The target is transcription elongation factor GreA from Bacteroidota.

Target sequence: MSRGFVKESDQEELPIIPPRSPLPPGETNYVTPAGLRALEEERARLEAEKQDLPGDNEDERRRAATVIDGKLNLLNQRIASARVLEPADQPQDEVRFGARVKVRQQPGNRVQEFRIVGVDEANVREKKISFTAPIARAITGLRVGETADFRLGNELRKLTVLDISYTTTE

Starting nanobody sequence: EVQLVESGGGLVQPGRSLTLSCAASGFTSGYKNSGWYRQAPGKQRELVAAISSGSTNYADSVKGRFTISRDNAKNSIYLQMNSLRPEDTALYYCARVEPEPPRPQRVWGQGTQVTVSS

Predicted complex (target, then binder):
Amino acid sequence: MSRGFVKESDQEELPIIPPRSPLPPGETNYVTPAGLRALEEERARLEAEKQDLPGDNEDERRRAATVIDGKLNLLNQRIASARVLEPADQPQDEVRFGARVKVRQQPGNRVQEFRIVGVDEANVREKKISFTAPIARAITGLRVGETADFRLGNELRKLTVLDISYTTTE
Amino acid sequence: EVQLVESGGGLVQPGRSLTLSCAASGFTSGYKNSGWYRQAPGKQRELVAAISSGSTNYADSVKGRFTISRDNAKNSIYLQMNSLRPEDTALYYCARVEPEPPRPQRVWGQGTQVTVSS
């Protein structure tokens, strides 16, 4: 048992486990099919990393293993709670989880395109926005041509839905 | 259980005006978006105008002629239709998107007929 029953002079510190992207309390952990595969691949990578830890320094190996186990614990909770939503099963004419949407933002007349995904799948560079994000919440349930208000800081903006798609092979 | 009731339809001559009303009844905590749709015989239902708390949008075919508005105290939205044309003849529906938790719900009214004929 490597818990903290050691003397203070042993200087062992509990490692910090990086948190995962937050899921608000009471929210269902929706994931895309690709999102579930990504979580499972992450688990396989972490398990392999733990198996391949060097054995030359017992204290370093134990600290690294503790970090990996902490990550696996958080990840296993996400996999266990995951609810997969298939794009084909969504209402195709409404903005829902899994949609790729194009919106016009005013003032400024900026057009954005993004996909609404699970919290672990969010990635600004890949144009993937969590379903819990304010912009995603603002437009969820809307059809093409409908508008929503979106607050950005103290600024109130108009979002107009221009396009909705659930296909991923385009 | 929100219910939407449209009114104000009728038979009018081209170039005249009508005001449609859509009143909501039943319990509601508010709505995310509301709007007017229309369906002509043999055609698909199409968006006419949409409104949120501070924003509007219109179909190109009605821009400059129709105005959507709302009165929160009466829990109602309106469609002012000016310069009516025969191609505006349709069954007009209001719709509302209820708040997100647990999930946004779209509610439709029964419709009110507008006929523009000489």

All interfaces here are computer models, and all effects on binding are predicted from them rather than measured.

## Round 1: G54K and S55K

The starting nanobody is the first reference, and against it the CDR2 mutations G54K and S55K have a strongly negative predicted effect. Binder G54 only grazes target D149, while S55 rests against target K158. The variant cannot be placed reliably, so its contacts are unknown. Repulsion between the new lysines and K158 is a plausible cause.

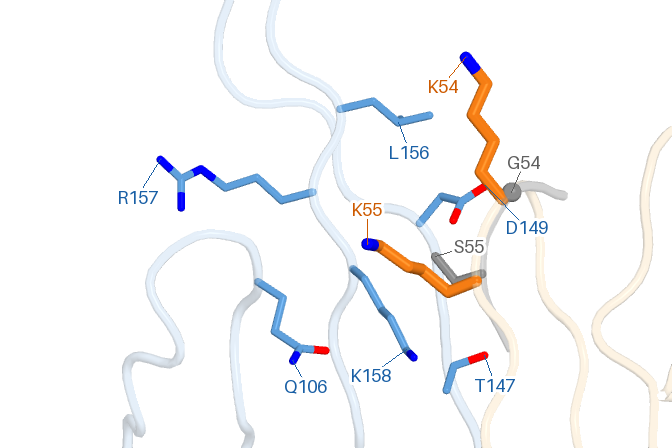
G54K and S55K overlaid on the reference pose, with old side chains gray, new ones orange and target residues, including D149, L156 and K158, blue. In every panel, a dashed line is a polar contact in that particular model; a bond that most other predictions lack is treated as absent in the text.

## Round 2: S52K and S55E

With S52K and S55E in CDR2, predicted affinity decreases sharply. Binder S52 lies against target T147 and A148 and hydrogen-bonds to D149, a snug setting that may not admit a lysine. Glutamate at 55 could in principle complement target K158, but the variant yields no dependable model in which to check this.

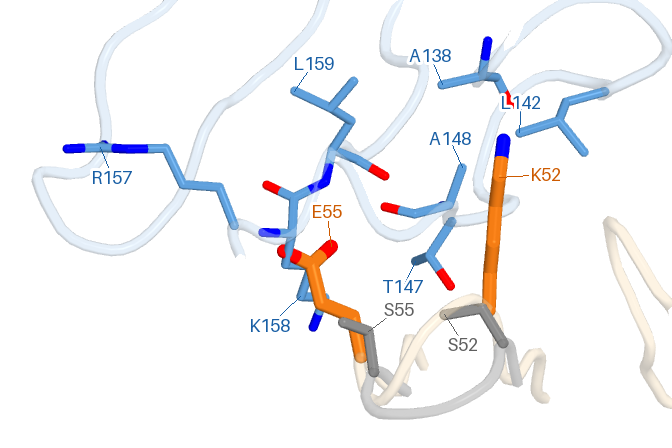
S52K and S55E superimposed on the reference pose, near target T147, A148 and K158.

## Round 3: K32S and P104L

Pairing K32S in CDR1 with P104L in CDR3 is predicted to be highly deleterious. Binder K32 hydrogen-bonds to the backbone of target R137 and T140. Binder P104 sits against target T140 and G141, and its backbone bonds to R96. The new arrangement is uncertain, but serine lacks lysine's reach and leucine lacks proline's rigidity, so either could be responsible.

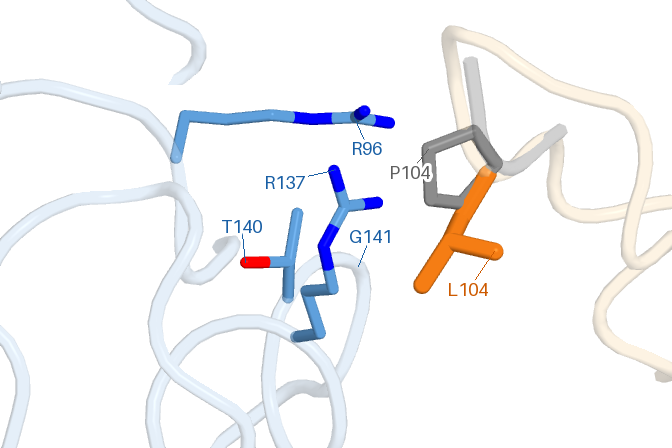
P104L laid onto the reference pose, with target R96, T140 and G141.

## Round 4: K32V and S52L

The mutations K32V in CDR1 and S52L in CDR2 greatly decrease predicted affinity, and no convincing complex emerges. Both replace a hydrogen-bonding side chain with hydrocarbon. Valine cannot reproduce the lysine's bonds to the target backbone, and leucine has no hydroxyl to offer target D149. Added hydrophobicity seems a poor exchange for these polar contacts.

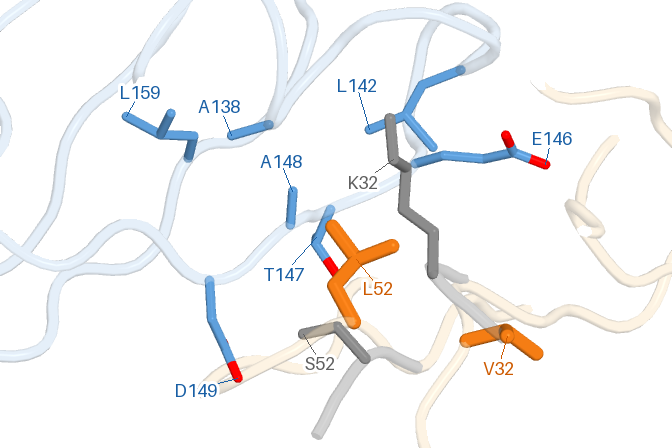
K32V and S52L on the reference pose, among target A138, L142, T147 and D149.

## Round 5: V97E and E100T

In CDR3, V97E and E100T have a large negative predicted effect. Binder V97 nestles against target G141 and L142, and E100 forms a salt bridge with target R137. Although the variant's position is unresolved, threonine gives up the bridging charge, and glutamate at 97 would bring an acid to a nonpolar contact near target E146.

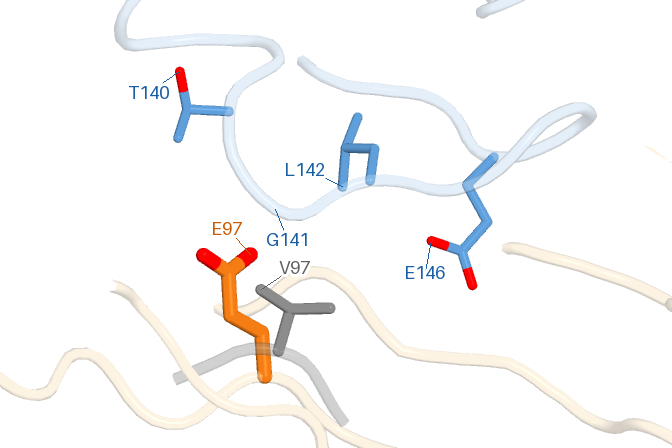
V97E overlaid on the reference pose, beside target G141, L142 and E146.

## Round 6: K32M and N57T

Combining K32M in CDR1 with N57T in CDR2 is predicted to be severely deleterious. Both original side chains hydrogen-bond to the target's main chain, N57 doing so at G145. Methionine approaches lysine's length but lacks its amino group, and threonine is shorter than asparagine. Those bonds may therefore be lost, though no trustworthy model shows it.

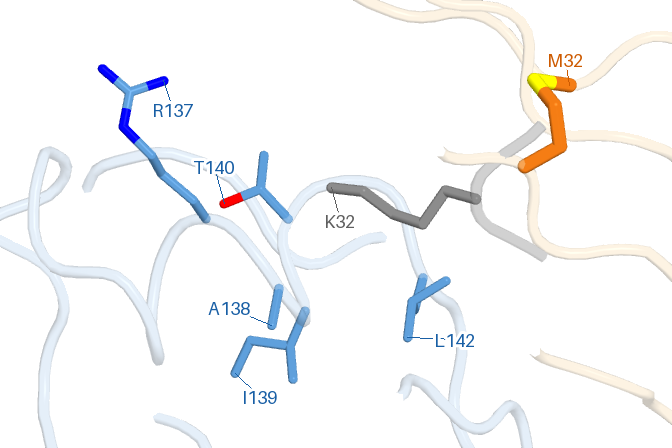
K32M superimposed on the reference pose, with target R137, A138 and T140.

## Round 7: I51V and R103L

Predicted affinity decreases with I51V in CDR2 and R103L in CDR3. Binder I51 brushes target T147, whereas valine makes no lasting contact. Binder R103 hydrogen-bonds to target Y30, whereas leucine only skims target R96. The missing hydrogen bond is the more obvious explanation, but the two mutations are not tested separately.

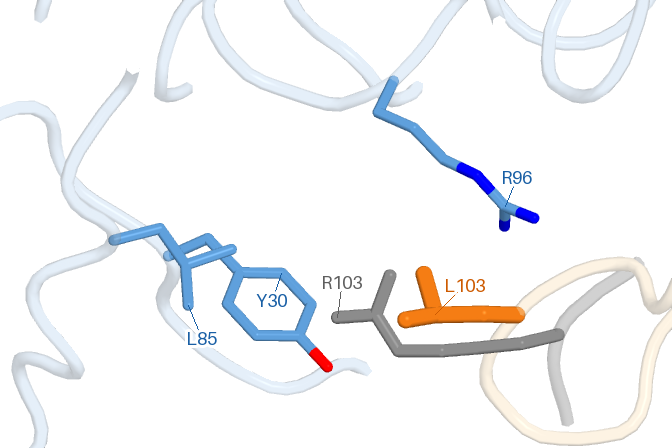
R103L with target Y30, L85 and R96.

## Round 8: S52F and T56V

The predicted effect of S52F and T56V, both in CDR2, is strongly negative. Binder T56 has no persistent target contact in the reference, so suspicion falls mainly on position 52. A phenyl ring there would forfeit the bond to target D149 and could crowd T147 and A148, although the variant's geometry remains doubtful.

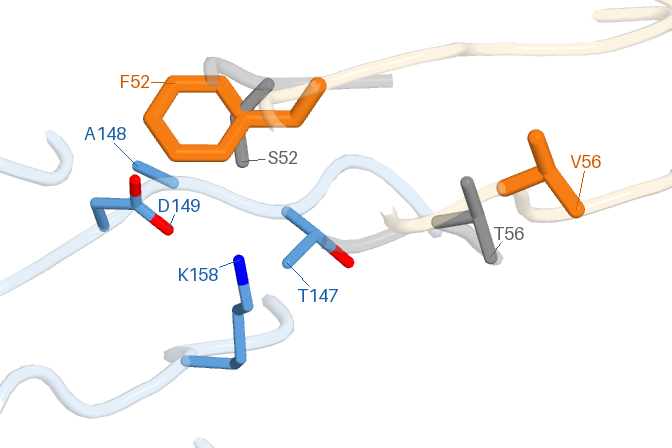
S52F and T56V near target T147, A148, D149 and K158.

## Round 9: S53D and E100R

Together, S53D in CDR2 and E100R in CDR3 decrease predicted affinity steeply. Binder S53 hydrogen-bonds to target D149, and E100 pairs with target R137. No reliable binding mode is found for the variant. Each mutation would confront a former partner with a like charge, which suggests repulsion at either site or both.

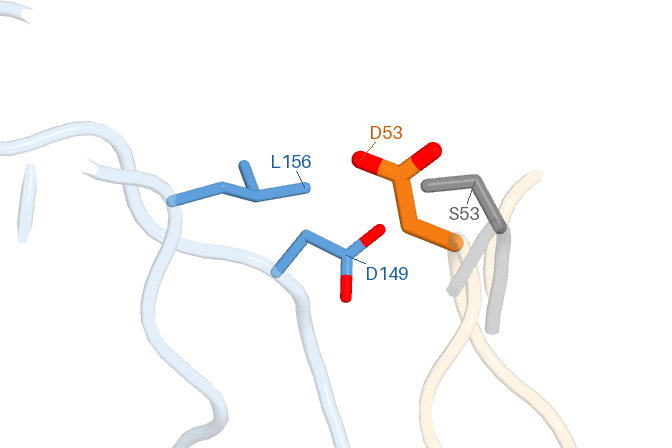
S53D laid onto the reference pose, next to target D149 and L156.

## Round 10: R103G and R106K

The CDR3 mutations R103G and R106K are predicted to be very deleterious. Binder R106 forms a salt bridge with target E146, bonds to the backbone of G141 and leans against R143 despite their like charges. Lysine keeps the charge but may not sustain this network without arginine's flat guanidinium group. Glycine at 103 removes the side chain that bonds to target Y30 and may loosen the loop. The resulting contacts cannot be assigned.

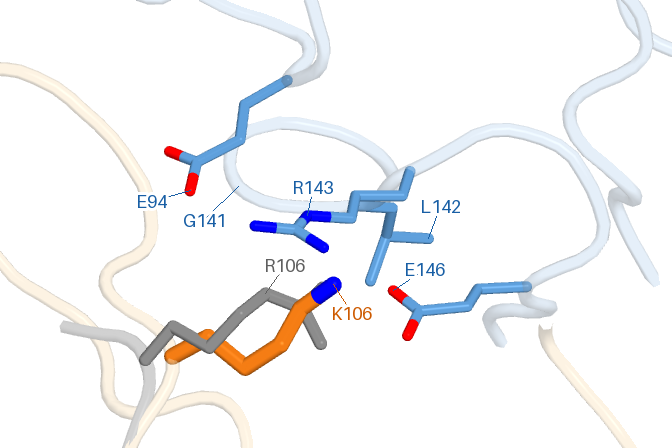
R106K on the reference pose, among target E94, G141, R143 and E146.

## Round 11: S52Y and R106W

Introducing S52Y in CDR2 and R106W in CDR3 has a large negative predicted effect and leaves the complex poorly defined. Tyrosine retains a hydroxyl, but probably holds it too far out to mimic serine's bond to target D149. Tryptophan offers a flat face, yet no charge to pair with target E146.

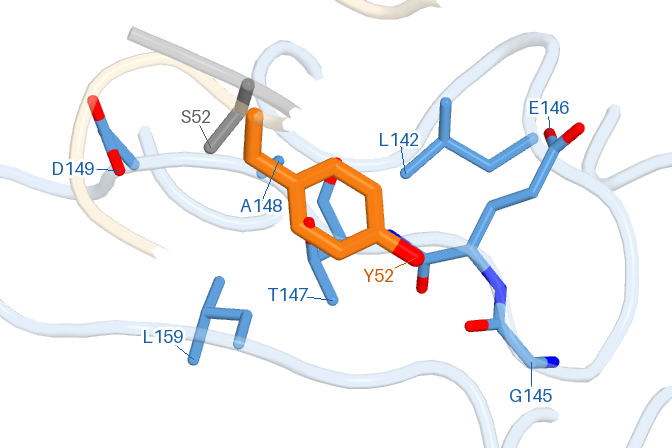
S52Y overlaid on the reference pose, with target L142, T147, A148 and D149.

## Round 12: S52N and V97I

With S52N in CDR2 and V97I in CDR3, predicted affinity decreases greatly, and the starting nanobody remains the reference. Each side chain grows only modestly, yet the variant finds no credible placement. This suggests little spare room at binder 52, against target T147 and A148, or at binder 97, against target G141 and L142.

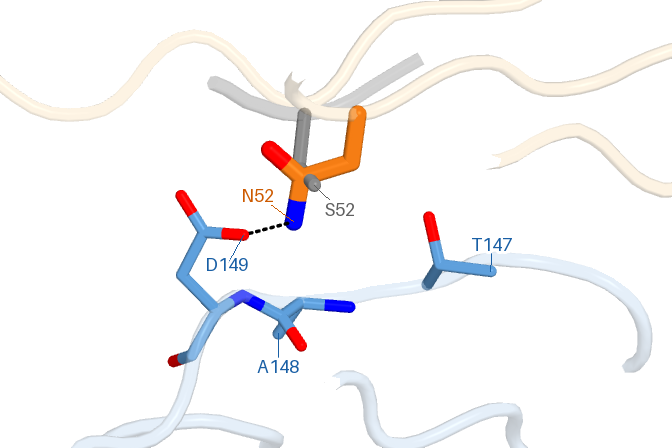
S52N beside target T147, A148 and D149.

## Round 13: S53H and P101F

The predicted effect of S53H in CDR2 and P101F in CDR3 is strongly positive, and this variant becomes the reference. Binder P101 has no stable contact with the target, whereas phenylalanine lies against target F131 and R137. An aromatic ring suits both neighbors, since it can pack with another ring and along an arginine side chain.

Binder H53 still hydrogen-bonds to target D149, now through its backbone. The added packing at 101 is the likelier source of the gain, but the histidine's share cannot be separated from it.

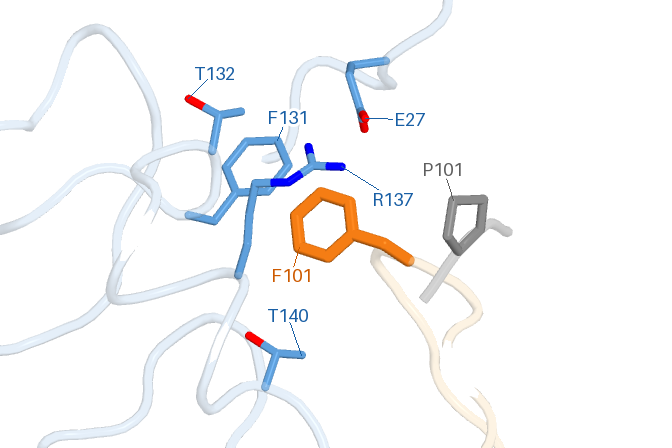
P101F with target E27, F131 and R137.

## Round 14: G54Q and Q105N

Adding G54Q in CDR2 and Q105N in CDR3 is predicted to be beneficial, and both carry forward into the new reference. Binder Q54 keeps glycine's backbone hydrogen bond to target D149 and adds packing against D149 and L156. Neither residue at binder 105 engages the target consistently. Nearby, target T147 gains a hydrogen bond from binder N33 and loses one from S52.

The extra packing plausibly explains the increase. It also suggests that the loss in round 1 reflects charge or the mutation at 55, more than a lack of space at 54.

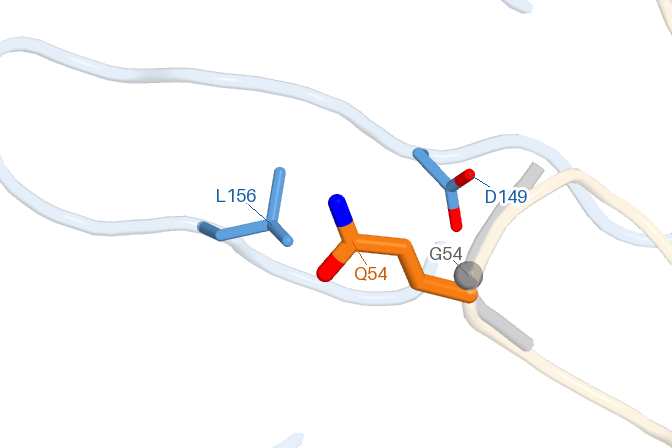
G54Q next to target D149 and L156.

## Round 15: N57Y and P104Y

Relative to the updated reference, N57Y in CDR2 and P104Y in CDR3 sharply decrease predicted affinity. Binder N57 bonds to the backbone of target G145 and touches T147, while P104 still fits against target T140 and G141. Both lie close to the target's main chain, where tyrosine may be too bulky. The variant is too uncertainly positioned to confirm this.

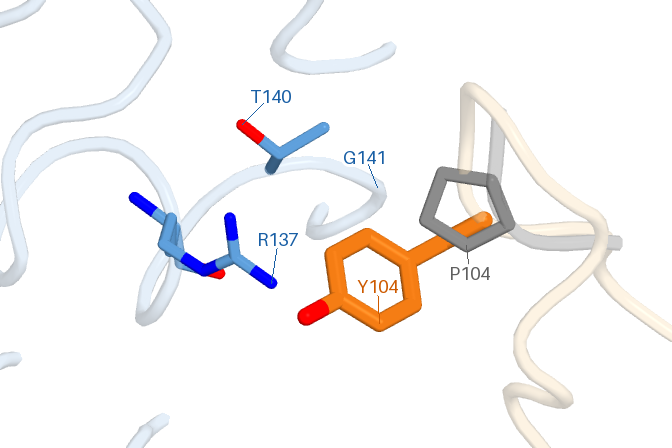
P104Y superimposed on the reference pose, near target R137, T140 and G141.

## Round 16: N33S and R106H

The mutations N33S in CDR1 and R106H in CDR3 have a negative predicted effect, so the reference stands. Binder S33 keeps the bond to the backbone of target T147, but loses asparagine's further bond to that residue and its packing against L142 and E146. Binder H106 still touches target R143 and hydrogen-bonds to E146, but lacks arginine's salt bridges to E94 and E146 and its bond to G141. Binder F101 also loses contact with target R137. The shorter side chains appear to preserve only part of the network.

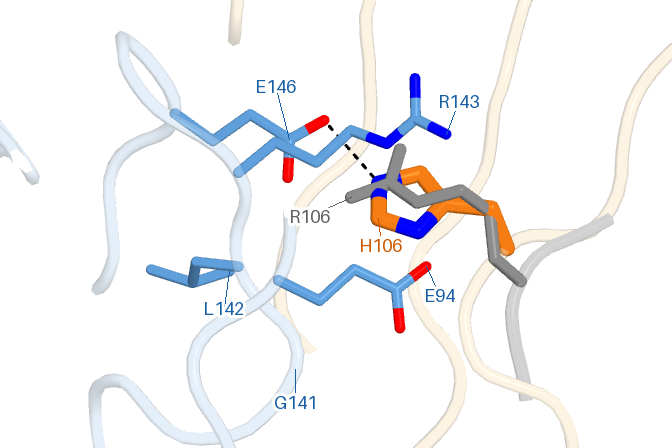
R106H among target E94, G141, R143 and E146.

## What the predictions favor

The best design is that of round 14, which carries S53H, G54Q, P101F and Q105N. Its predicted affinity is far above that of the starting nanobody, and its interface is modelled with moderate confidence.

Final sequence: EVQLVESGGGLVQPGRSLTLSCAASGFTSGYKNSGWYRQAPGKQRELVAAISHQSTNYADSVKGRFTISRDNAKNSIYLQMNSLRPEDTALYYCARVEPEFPRPNRVWGQGTQVTVSS

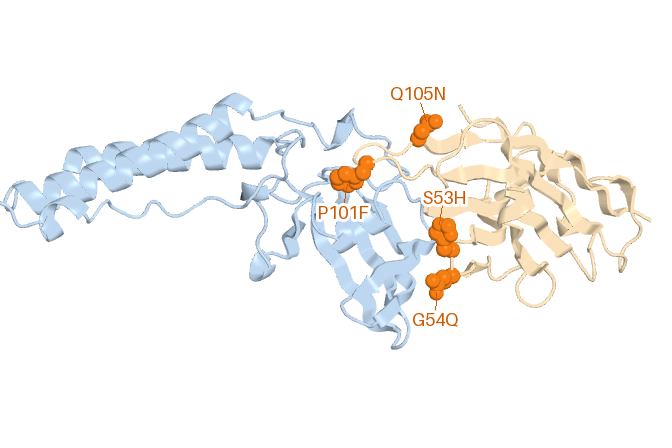
The final complex, with GreA in pale blue, the nanobody in pale orange and the side chains of S53H, G54Q, P101F and Q105N as orange spheres.

The predictions favor a binder that follows the target strand from G145 to D149 with polar side chains. Asparagines at binder 33 and 57 bond to its backbone, framework Y37 bonds to target E146, and binder residues 52 to 55 gather around target D149. Serine is preferred at 52, where every larger replacement accompanies a large predicted loss, although always alongside another mutation. Position 54 has room for a glutamine that reaches target L156.

Along the target segment from R137 to R143, the models favor lysine at binder 32 for backbone hydrogen bonds, compact valine and proline at 97 and 104, and arginine at 106, which also pairs with target E94 and E146. Phenylalanine at 101 extends the interface to target F131 and E27. Binder E100 and R103 no longer make steady contacts in the final model, so their importance is less certain.

The changes to avoid, as far as paired mutations can show, are added bulk at binder 52, 57, 97 and 104, loss of the hydrogen-bonding groups at 32, 33 and 106, and new like charges facing target D149, K158 or R137. Predicted affinity is best served by keeping the close polar contacts and adding packing where the binder's side chains have little contact to lose.